A glutamate partway along an acidic helix sat at the heart of this site on Rhizobium acylphosphatase, where the nanobody's CDR1 and CDR3 loops converged. All structures and binding outcomes here were predicted by computation, and none was measured.

Target: MGPVTSHLQERMTIIGDLRAASFIPWIRRHAAKLGLSHSISHASSMRIELELSGPEELIDMMEVGCSLGPIDVWVESIERTVMIGETA

Starting nanobody: QVQLVESGGGLVQPGGSLRLSCAASGSTFSINFMGWYRQAPGKQRELVAHITSRGATIYADSVKGRFTISRDNAKNTVYLQMNSLKPEDTAVYYCNEQPRYYEGGTYIYRPGYGSWGQGTQVTVSS

The two are predicted to dock like this:
């Protein structure tokens, strides 16, 4: 756990061939392992949207993990938008 | 276009150390994530270590405590210090640059568009 920082909320959008049944369970485990609060607001075979809260450094680590996820997925892109209490 | 040049590979005895370097050119190095991967004969390329633009590090379980990734943004260089080397560490080691760019409030990363070096051989043998 890094230094105390303001609580950041980011939306992470994962785009690709995401049909592997193990990918979403993996996402949940990895976020929990990093100590990130998470929710999945959208999930389809080509697109997953998740909201992450925590230190930005740990959200970086989540991004790396998602890009490398289970062998049965192919990630084309990952997008991150900061949502610090001001998502609207 | 980013060009990545690895160096520092070689033959070393078990328990020895090597330091790999990867010099990057022609990129926005300071905002990119950088990594080291390795591929042994007959195996898939696997992650060894990643370092983010903020300096956060991620290691494969098999190298934790023995390997250290670091970066020097002023020299556009990423390093992999490998200590306590084992025969299982024998592989071609590849530097990876993961470009990121900012557009309309969004950071975008495309894993398939990352750059790779040509690799440097590390052999751990008596």
């Amino acid at each position: 756990m890094g230094p105390v920082t303001s609580h950041l909320q980011e939306r992470m959008t994962i785009i690709g061939d995401l049909r592997a049944a193990s990918f979403i369970p993996w996402i949940r485990r990895h976020a929990a392992k990093l100590g990130l609060s998470h929710s999945i607001s959208h999930a389809s075979s080509m697109r997953i949207e998740l909201e992450l809260s925590g230190p930005e450094e740990l959200i970086d680590m989540m991004e790396v993990g998602c890009s490398l996820g289970p062998i049965d997925v192919w990630v084309e892109s990952i997008e991150r938008t900061v949502m610090i209490g001001e998502t609207a | 276009q980013v060009q990545l040049v690895e160096s520092g590979g070689g033959l070393v005895q078990p328990g020895g150390s090597l330091r790999l370097s990867c010099a990057a050119s022609g990129s926005t190095f300071s905002i990119n994530f950088m990594g080291w991967y390795r591929q042994a004969p007959g195996k898939q390329r696997e992650l060894v270590a990643h370092i983010t633009s903020r300096g956060a590090t991620i290691y494969a379980d098999s190298v934790k405590g023995r390997f250290t990734i670091s970066r020097d943004n002023a020299k556009n260089t990423v390093y992999l210090q490998m200590n306590s080397l084992k025969p299982e560490d024998t592989a071609v080691y590849y530097c990876n640059e993961q470009p990121r760019y900012y557009e309309g409030g969004t950071y975008i990363y495309r894993p398939g568009y990352g750059s790779w070096g040509q690799g440097t051989q590390v052999t751990v043998s008596s």

Numbering runs sequentially along each chain, not by an antibody scheme. That glutamate was target Glu63. CDR1 and CDR2 covered its helix, while CDR3 also paired with the neighboring target strand through backbone hydrogen bonds at Ile78 and Arg80. Each variant was made from the best design so far and compared with it.

The first variant had tryptophan in place of Tyr109, a CDR3 residue that lay against target Glu63 and Ser67 and paired with the Ile78 backbone. The mutation was predicted to be unfavorable for binding. No reliable pose emerged, so crowding by the larger ring was only a guess.

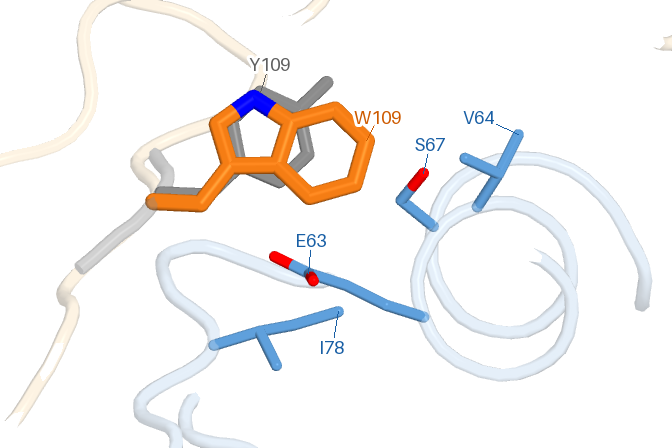
Tryptophan (orange) in place of binder Tyr109 (gray), with target Glu63, Val64, Ser67 and Ile78 (blue). Dashes in these pictures mark polar contacts in a single prediction; some don't hold up in repeat predictions, and the text doesn't count them.

Next came leucines in place of Thr106 and Arg110 in CDR3. The threonine had touched target Glu79 and hydrogen-bonded to Thr81, and the arginine had rested on Ser77. The prediction flagged a possible affinity loss. The pose was uncertain, and neither mutation could be blamed alone, though leucine may suit this polar strand poorly.

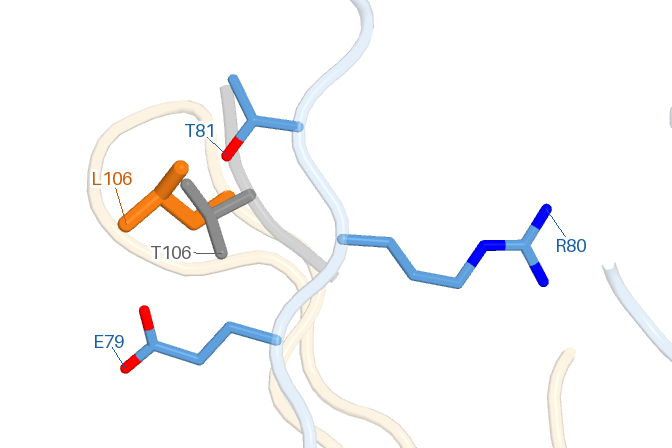
Leucine in place of Thr106, near target Glu79, Arg80 and Thr81.

Lysine in place of Phe33 changed a CDR1 ring that covered target Asp60, Glu63 and Val64. Predicted binding dropped. The complex could not be placed with confidence, but a complementary charge was apparently no substitute for the ring.

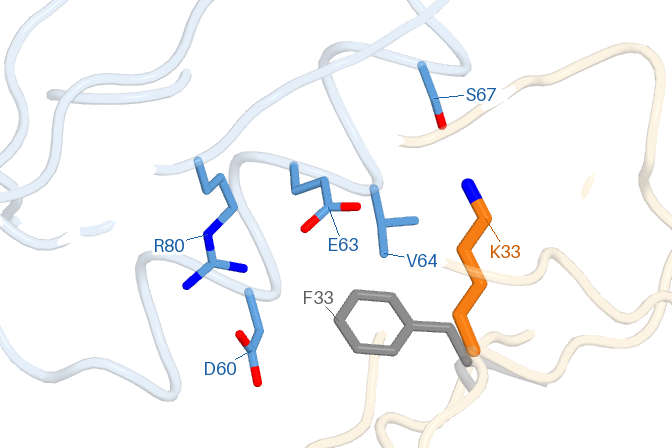
Lysine in place of Phe33, overlaid on the earlier pose, with target Asp60, Glu63 and Val64.

Leucine in place of Pro111 altered CDR3 where it met target Val75. This binder was expected to engage less tightly than the starting design. Without a dependable pose, the contacts offered no explanation.

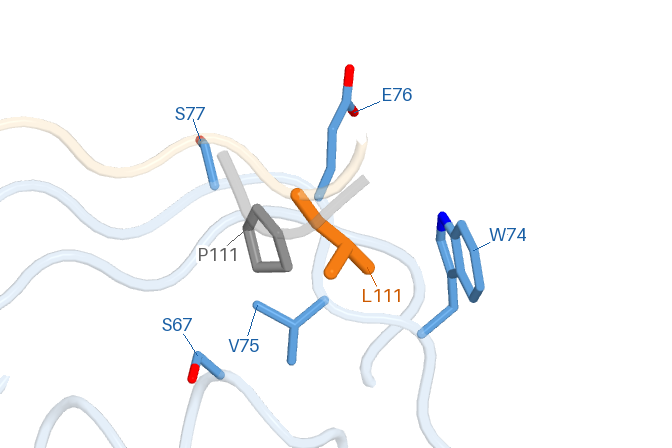
Leucine in place of Pro111, near target Ser67, Trp74 and Val75.

Isoleucine in place of Thr57 changed a CDR2 residue that only grazed target Met61. The mutation was computed to be neutral and was not kept. Isoleucine grazed Met61 too, suggesting a peripheral position, while binder Arg110 lost its contact with target Ser77.

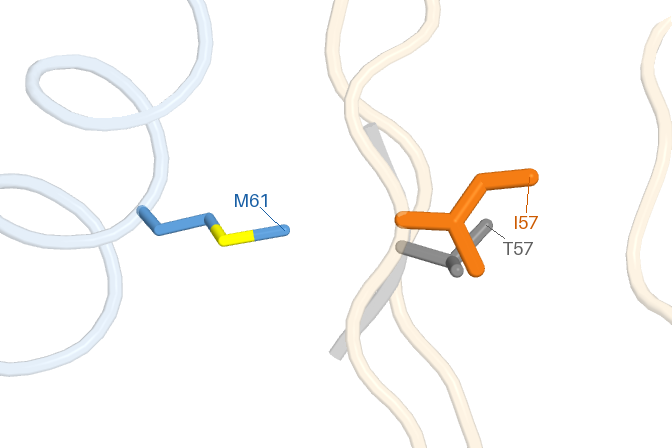
Isoleucine in place of Thr57, beside target Met61.

Lysine in place of Ile108 put a positive charge where CDR3 leaned on target Glu79. Modelling pointed to a possible affinity loss. It gave no trustworthy pose, and so no evidence for the salt bridge one might have anticipated.

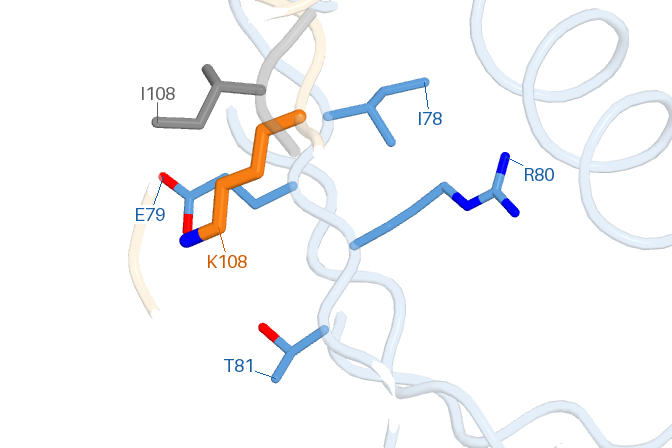
Lysine in place of Ile108, overlaid on the earlier pose, with target Ile78 through Thr81.

Another variant combined glycine in place of Ala56, which sat against target Met61, with lysine in place of Gly112, which had no steady contact. Predicted binding rose sharply, and both mutations were carried forward. In CDR2, Gly56 merely brushed Met61, while in CDR3, Lys112 lay against target Trp74. Binder Tyr109 gained a hydrogen bond to target Ser67, and binder Tyr113 packed against and hydrogen-bonded to target Glu76. Better seating of CDR3 seemed a likely reason, but neither mutation was tested alone.

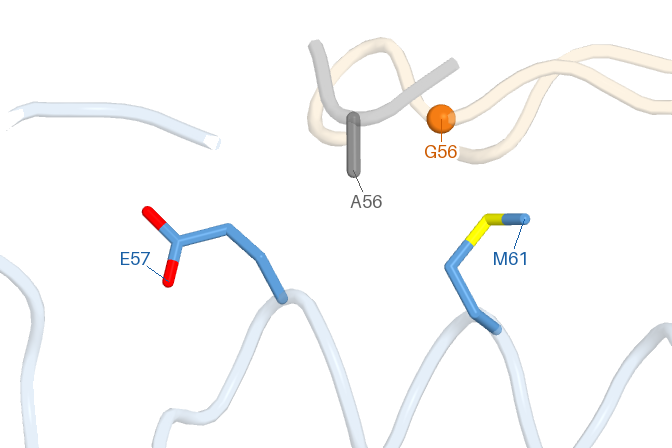
Glycine in place of Ala56, near target Glu57 and Met61.

Phenylalanine in place of Tyr107 then came with glutamate in place of Pro111. These CDR3 residues had paired with the target Arg80 backbone and touched Ser67, respectively. The binder was predicted to engage far less tightly than the best design so far. Phe107 kept the pairing, and Glu111 met target Trp74 and Glu76, bonding to the latter's backbone. However, binder Tyr109 lost its Glu63 packing and Ser67 hydrogen bond, and Lys112 left Trp74. Those losses may have outweighed the gains.

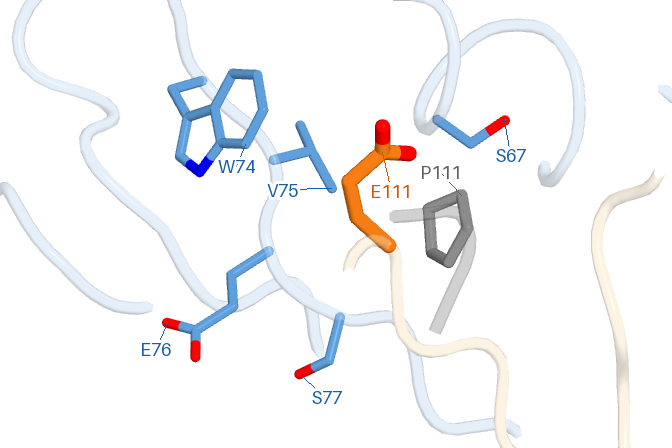
Glutamate in place of Pro111, near target Ser67, Trp74 and Glu76.

Aspartate in place of Gly105, which skimmed target Arg80 through Val82, was paired with arginine in place of Tyr109, which contacted target Glu63, Ser67 and Ile78. The pair was computed to be strongly unfavorable. Asp105 stayed marginal. Arg109 kept the tyrosine's hydrogen bonds and formed a salt bridge with Glu63, but binder Arg100 lost its own bridge there. The arginines may have competed, and new packing by binder Tyr37 and Tyr107 did not compensate.

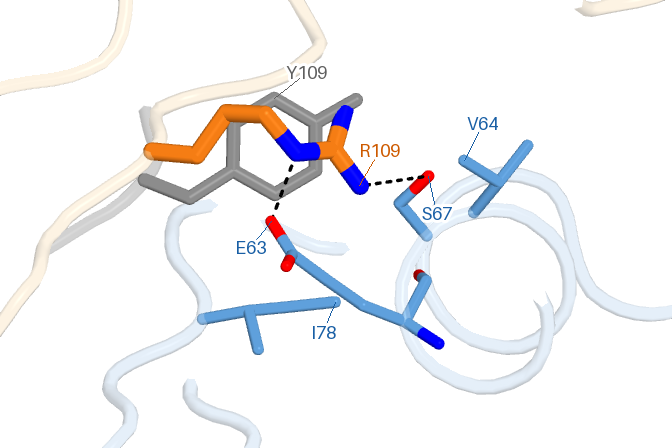
Arginine in place of Tyr109, with target Glu63, Ser67 and Ile78.

Serine in place of Arg54 shortened a CDR2 side chain that lay across target Glu56, Glu57 and Asp60, forming salt bridges with Glu56 and Asp60. The prediction flagged a possible large affinity loss. Serine touched Glu56 and hydrogen-bonded to Asp60, but this acidic patch probably needed a long, charged partner.

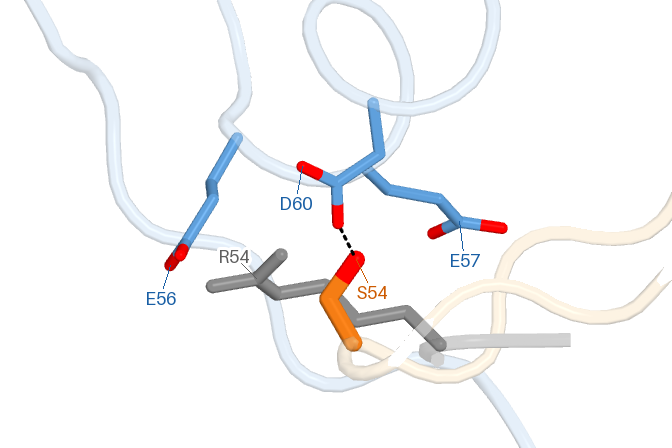
Serine in place of Arg54, facing target Glu56, Glu57 and Asp60.

Phenylalanine in place of Tyr107, the backbone partner of target Arg80, was then tried alone. Modelled binding dropped steeply. The pairing survived, but binder Tyr109 and Tyr113 lost their hydrogen bonds to target Ser67 and Glu76, and Pro111 shifted from Ser67 to Val75. Removing the hydroxyl seemed to unsettle the loop indirectly in this design.

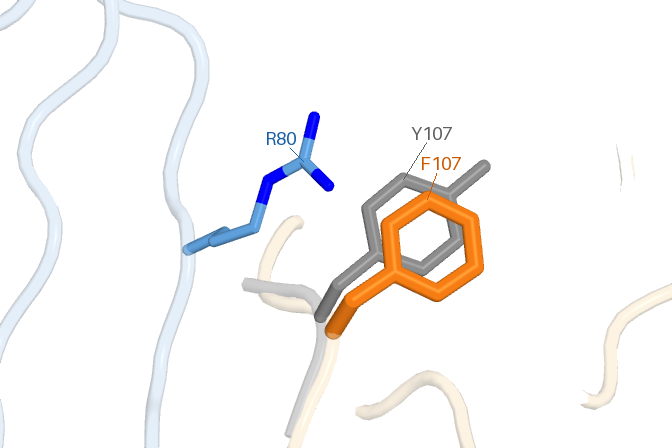
Phenylalanine in place of Tyr107, beside target Arg80.

Tyrosine in place of Phe33 added a hydroxyl to the ring over target Asp60, Glu63 and Val64. This binder was predicted to engage far more tightly and became the best design so far. Tyr33 still packed against Glu63 and Val64, and now hydrogen-bonded to target Asp60, Glu63 and Arg80. A hydroxyl can both donate and accept hydrogen bonds, so it probably satisfied these charged neighbors while preserving the ring that lysine had lacked.

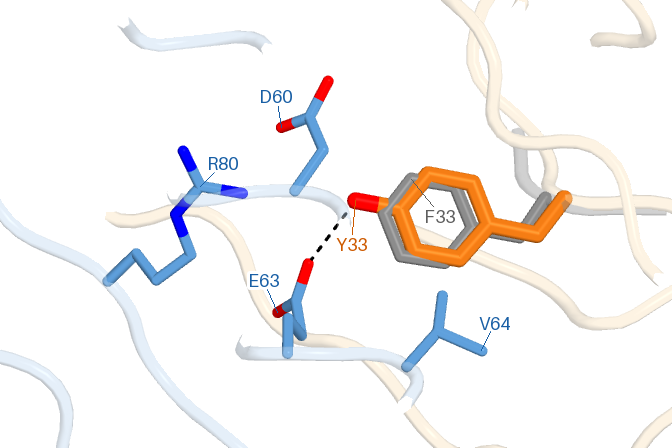
Tyrosine in place of Phe33, among target Asp60, Glu63, Val64 and Arg80.

Lysine in place of Arg54, on the target's acidic patch, came with valine in place of Pro111, against target Ser67. The combination was predicted to be strongly unfavorable. Lys54 kept the salt bridges but lost arginine's packing, while Val111 touched target Ser67, Val75 and Glu76 and bonded to the Glu76 backbone. Charge alone may have been insufficient at position 54, or the loop may have missed proline's rigidity.

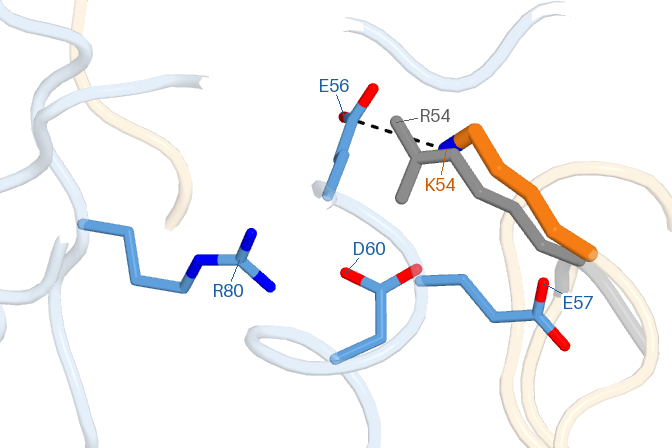
Lysine in place of Arg54, near target Glu56, Glu57 and Asp60.

Threonine in place of Ile108, by now only brushing target Ile78 and Glu79, accompanied arginine in place of Tyr109, the ring against target Glu63, Ser67 and Ile78. Modelling flagged a possible affinity loss. Thr108 settled against Glu79, and binder Arg110 and Pro111 gained strand contacts. Yet Arg109 again bridged to Glu63 as Arg100 let go, and it lacked the ring's packing on Ser67 and Ile78, plausibly a poor trade.

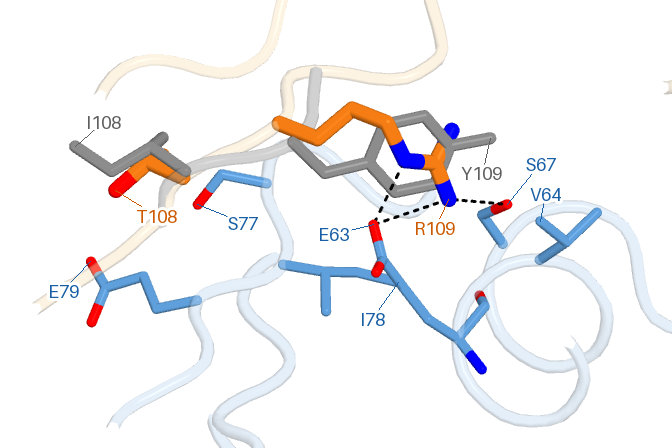
Arginine and threonine in place of Tyr109 and Ile108, with target Glu63, Ser67, Ile78 and Glu79.

Alanine in place of Gly105 added a methyl group where CDR3 skimmed target Arg80 and Thr81. Computed binding dropped. The contacts were unchanged and did not explain it, though the loop may have relied on glycine's backbone freedom.

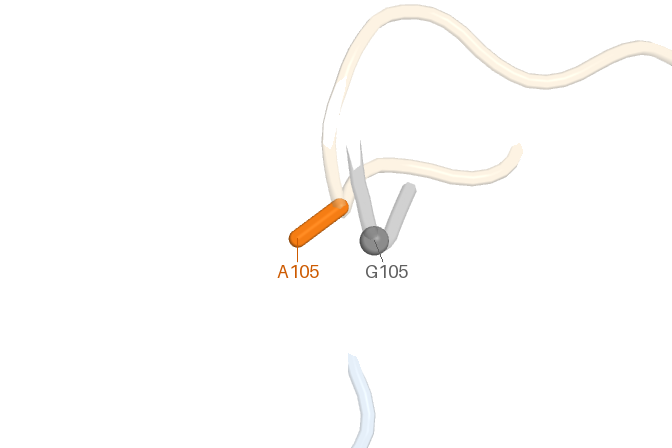
Alanine in place of Gly105, with no target residue close enough to draw.

Arginine in place of Tyr107 changed the residue paired with target Arg80. This binder was expected to engage less tightly than the best design so far. The backbone bond held and binder Arg100 gained a salt bridge to target Asp60, but Tyr33 lost its bond to Arg80 and Arg54 its packing on Asp60. The extra charge may have rearranged that polar network.

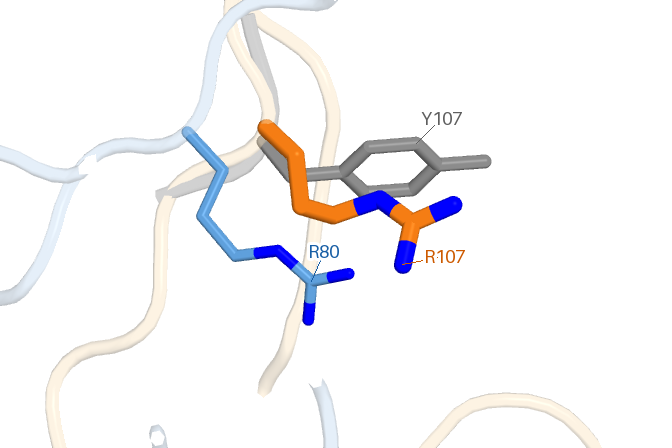
Arginine in place of Tyr107, beside target Arg80.

Valine in place of Ile108, at the fringe of target Ile78 and Glu79, was combined with arginine in place of Tyr109, over target Glu63, Ser67 and Ile78. The pair was predicted to be strongly unfavorable. Val108 met Glu79 and binder Arg110 met target Ser77, but Arg109 once more replaced Arg100 as the salt-bridge partner of Glu63. That recurrence cast suspicion on Arg109, although it was never tested alone.

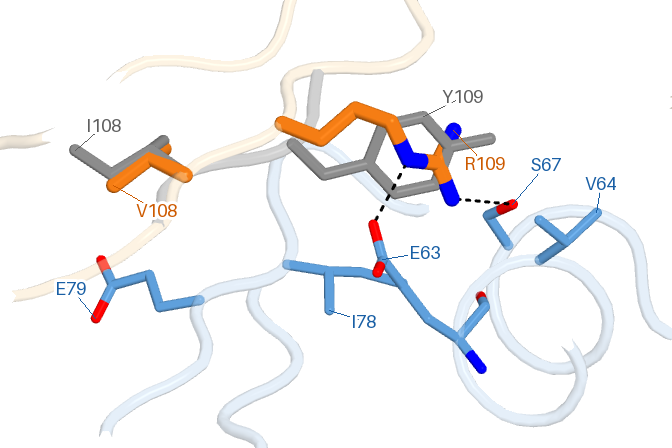
Arginine and valine in place of Tyr109 and Ile108, with target Glu63, Ser67, Ile78 and Glu79.

Glutamine in place of Arg54 put a neutral amide where arginine had spanned target Glu56, Glu57 and Asp60. The computation indicated a possible affinity loss. Only a hydrogen bond to Asp60 was left, consistent with this patch preferring both charge and broad packing.

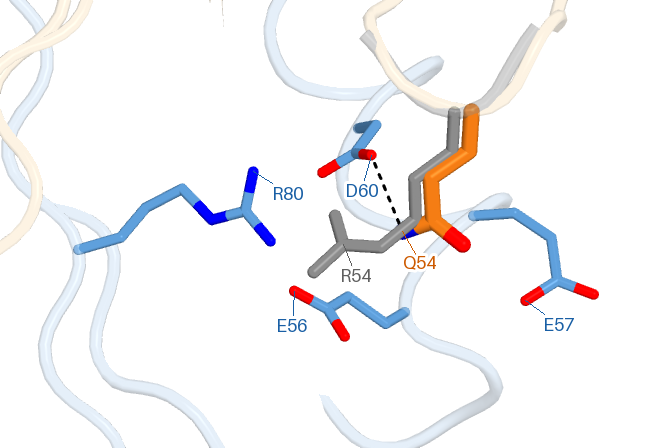
Glutamine in place of Arg54, near target Glu56, Glu57 and Asp60.

Phenylalanines in place of Tyr107 and Tyr109 removed the hydroxyls from the backbone partner of target Arg80 and from the ring bonded to target Ser67. Predicted binding stayed about level, and the pair was not kept. The backbone bonds and the ring packing at position 109 persisted without the Ser67 hydrogen bond, suggesting that the ring mattered more. Why Phe107 was tolerated this time was unclear, since both Tyr33 and Phe109 were new since its earlier test.

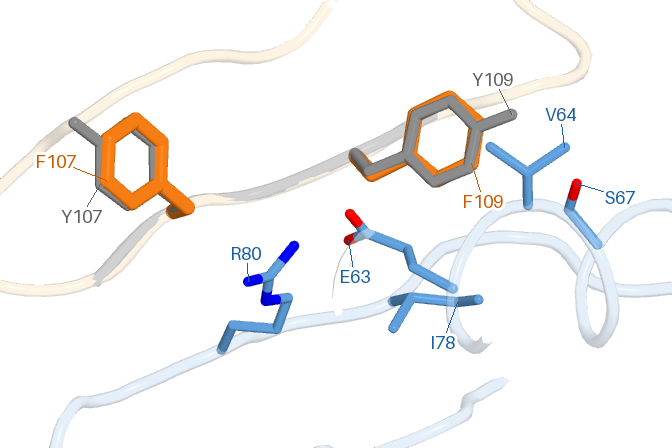
Phenylalanines in place of Tyr109 and Tyr107, with target Glu63, Ser67, Ile78 and Arg80.

The best design overall carried tyrosine in place of Phe33, glycine in place of Ala56 and lysine in place of Gly112. It was predicted to bind far better than the start, with a confidently modelled interface.

Final nanobody: QVQLVESGGGLVQPGGSLRLSCAASGSTFSINYMGWYRQAPGKQRELVAHITSRGGTIYADSVKGRFTISRDNAKNTVYLQMNSLKPEDTAVYYCNEQPRYYEGGTYIYRPKYGSWGQGTQVTVSS

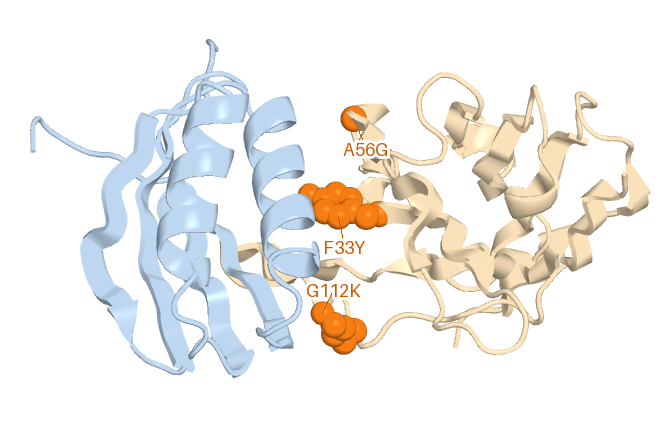
The final complex, with the target pale blue, the binder pale orange and the side chains that differ from the start as orange spheres.

Taken together, the predictions favored a binder that gripped both the acidic helix and the adjacent strand. On the helix, they preferred tyrosine at binder position 33 for packing and hydrogen bonding, arginine at 54 for target Glu56 and Asp60, and an undisturbed salt bridge from binder Arg100 to target Glu63. Binder His50 and Ile58, never varied, covered the hydrophobic patch at target Met61 and Val64.

Along the strand, they favored backbone pairing through binder positions 107 and 109, with tyrosine the safest choice at 107 and a tyrosine-sized ring at 109. Gly56 and Lys112 were favored as a pair, with Lys112 and Tyr113 reaching target Trp74 and Glu76. Gly105, Ile108 and Pro111 were best left alone. The predictions argued against lysine at 33 or 108, arginine at 107, tryptophan or arginine at 109, paired leucines at 106 and 110, and replacing Arg54. Even on this acidic surface, added positive charge was not favored where it cost an aromatic ring.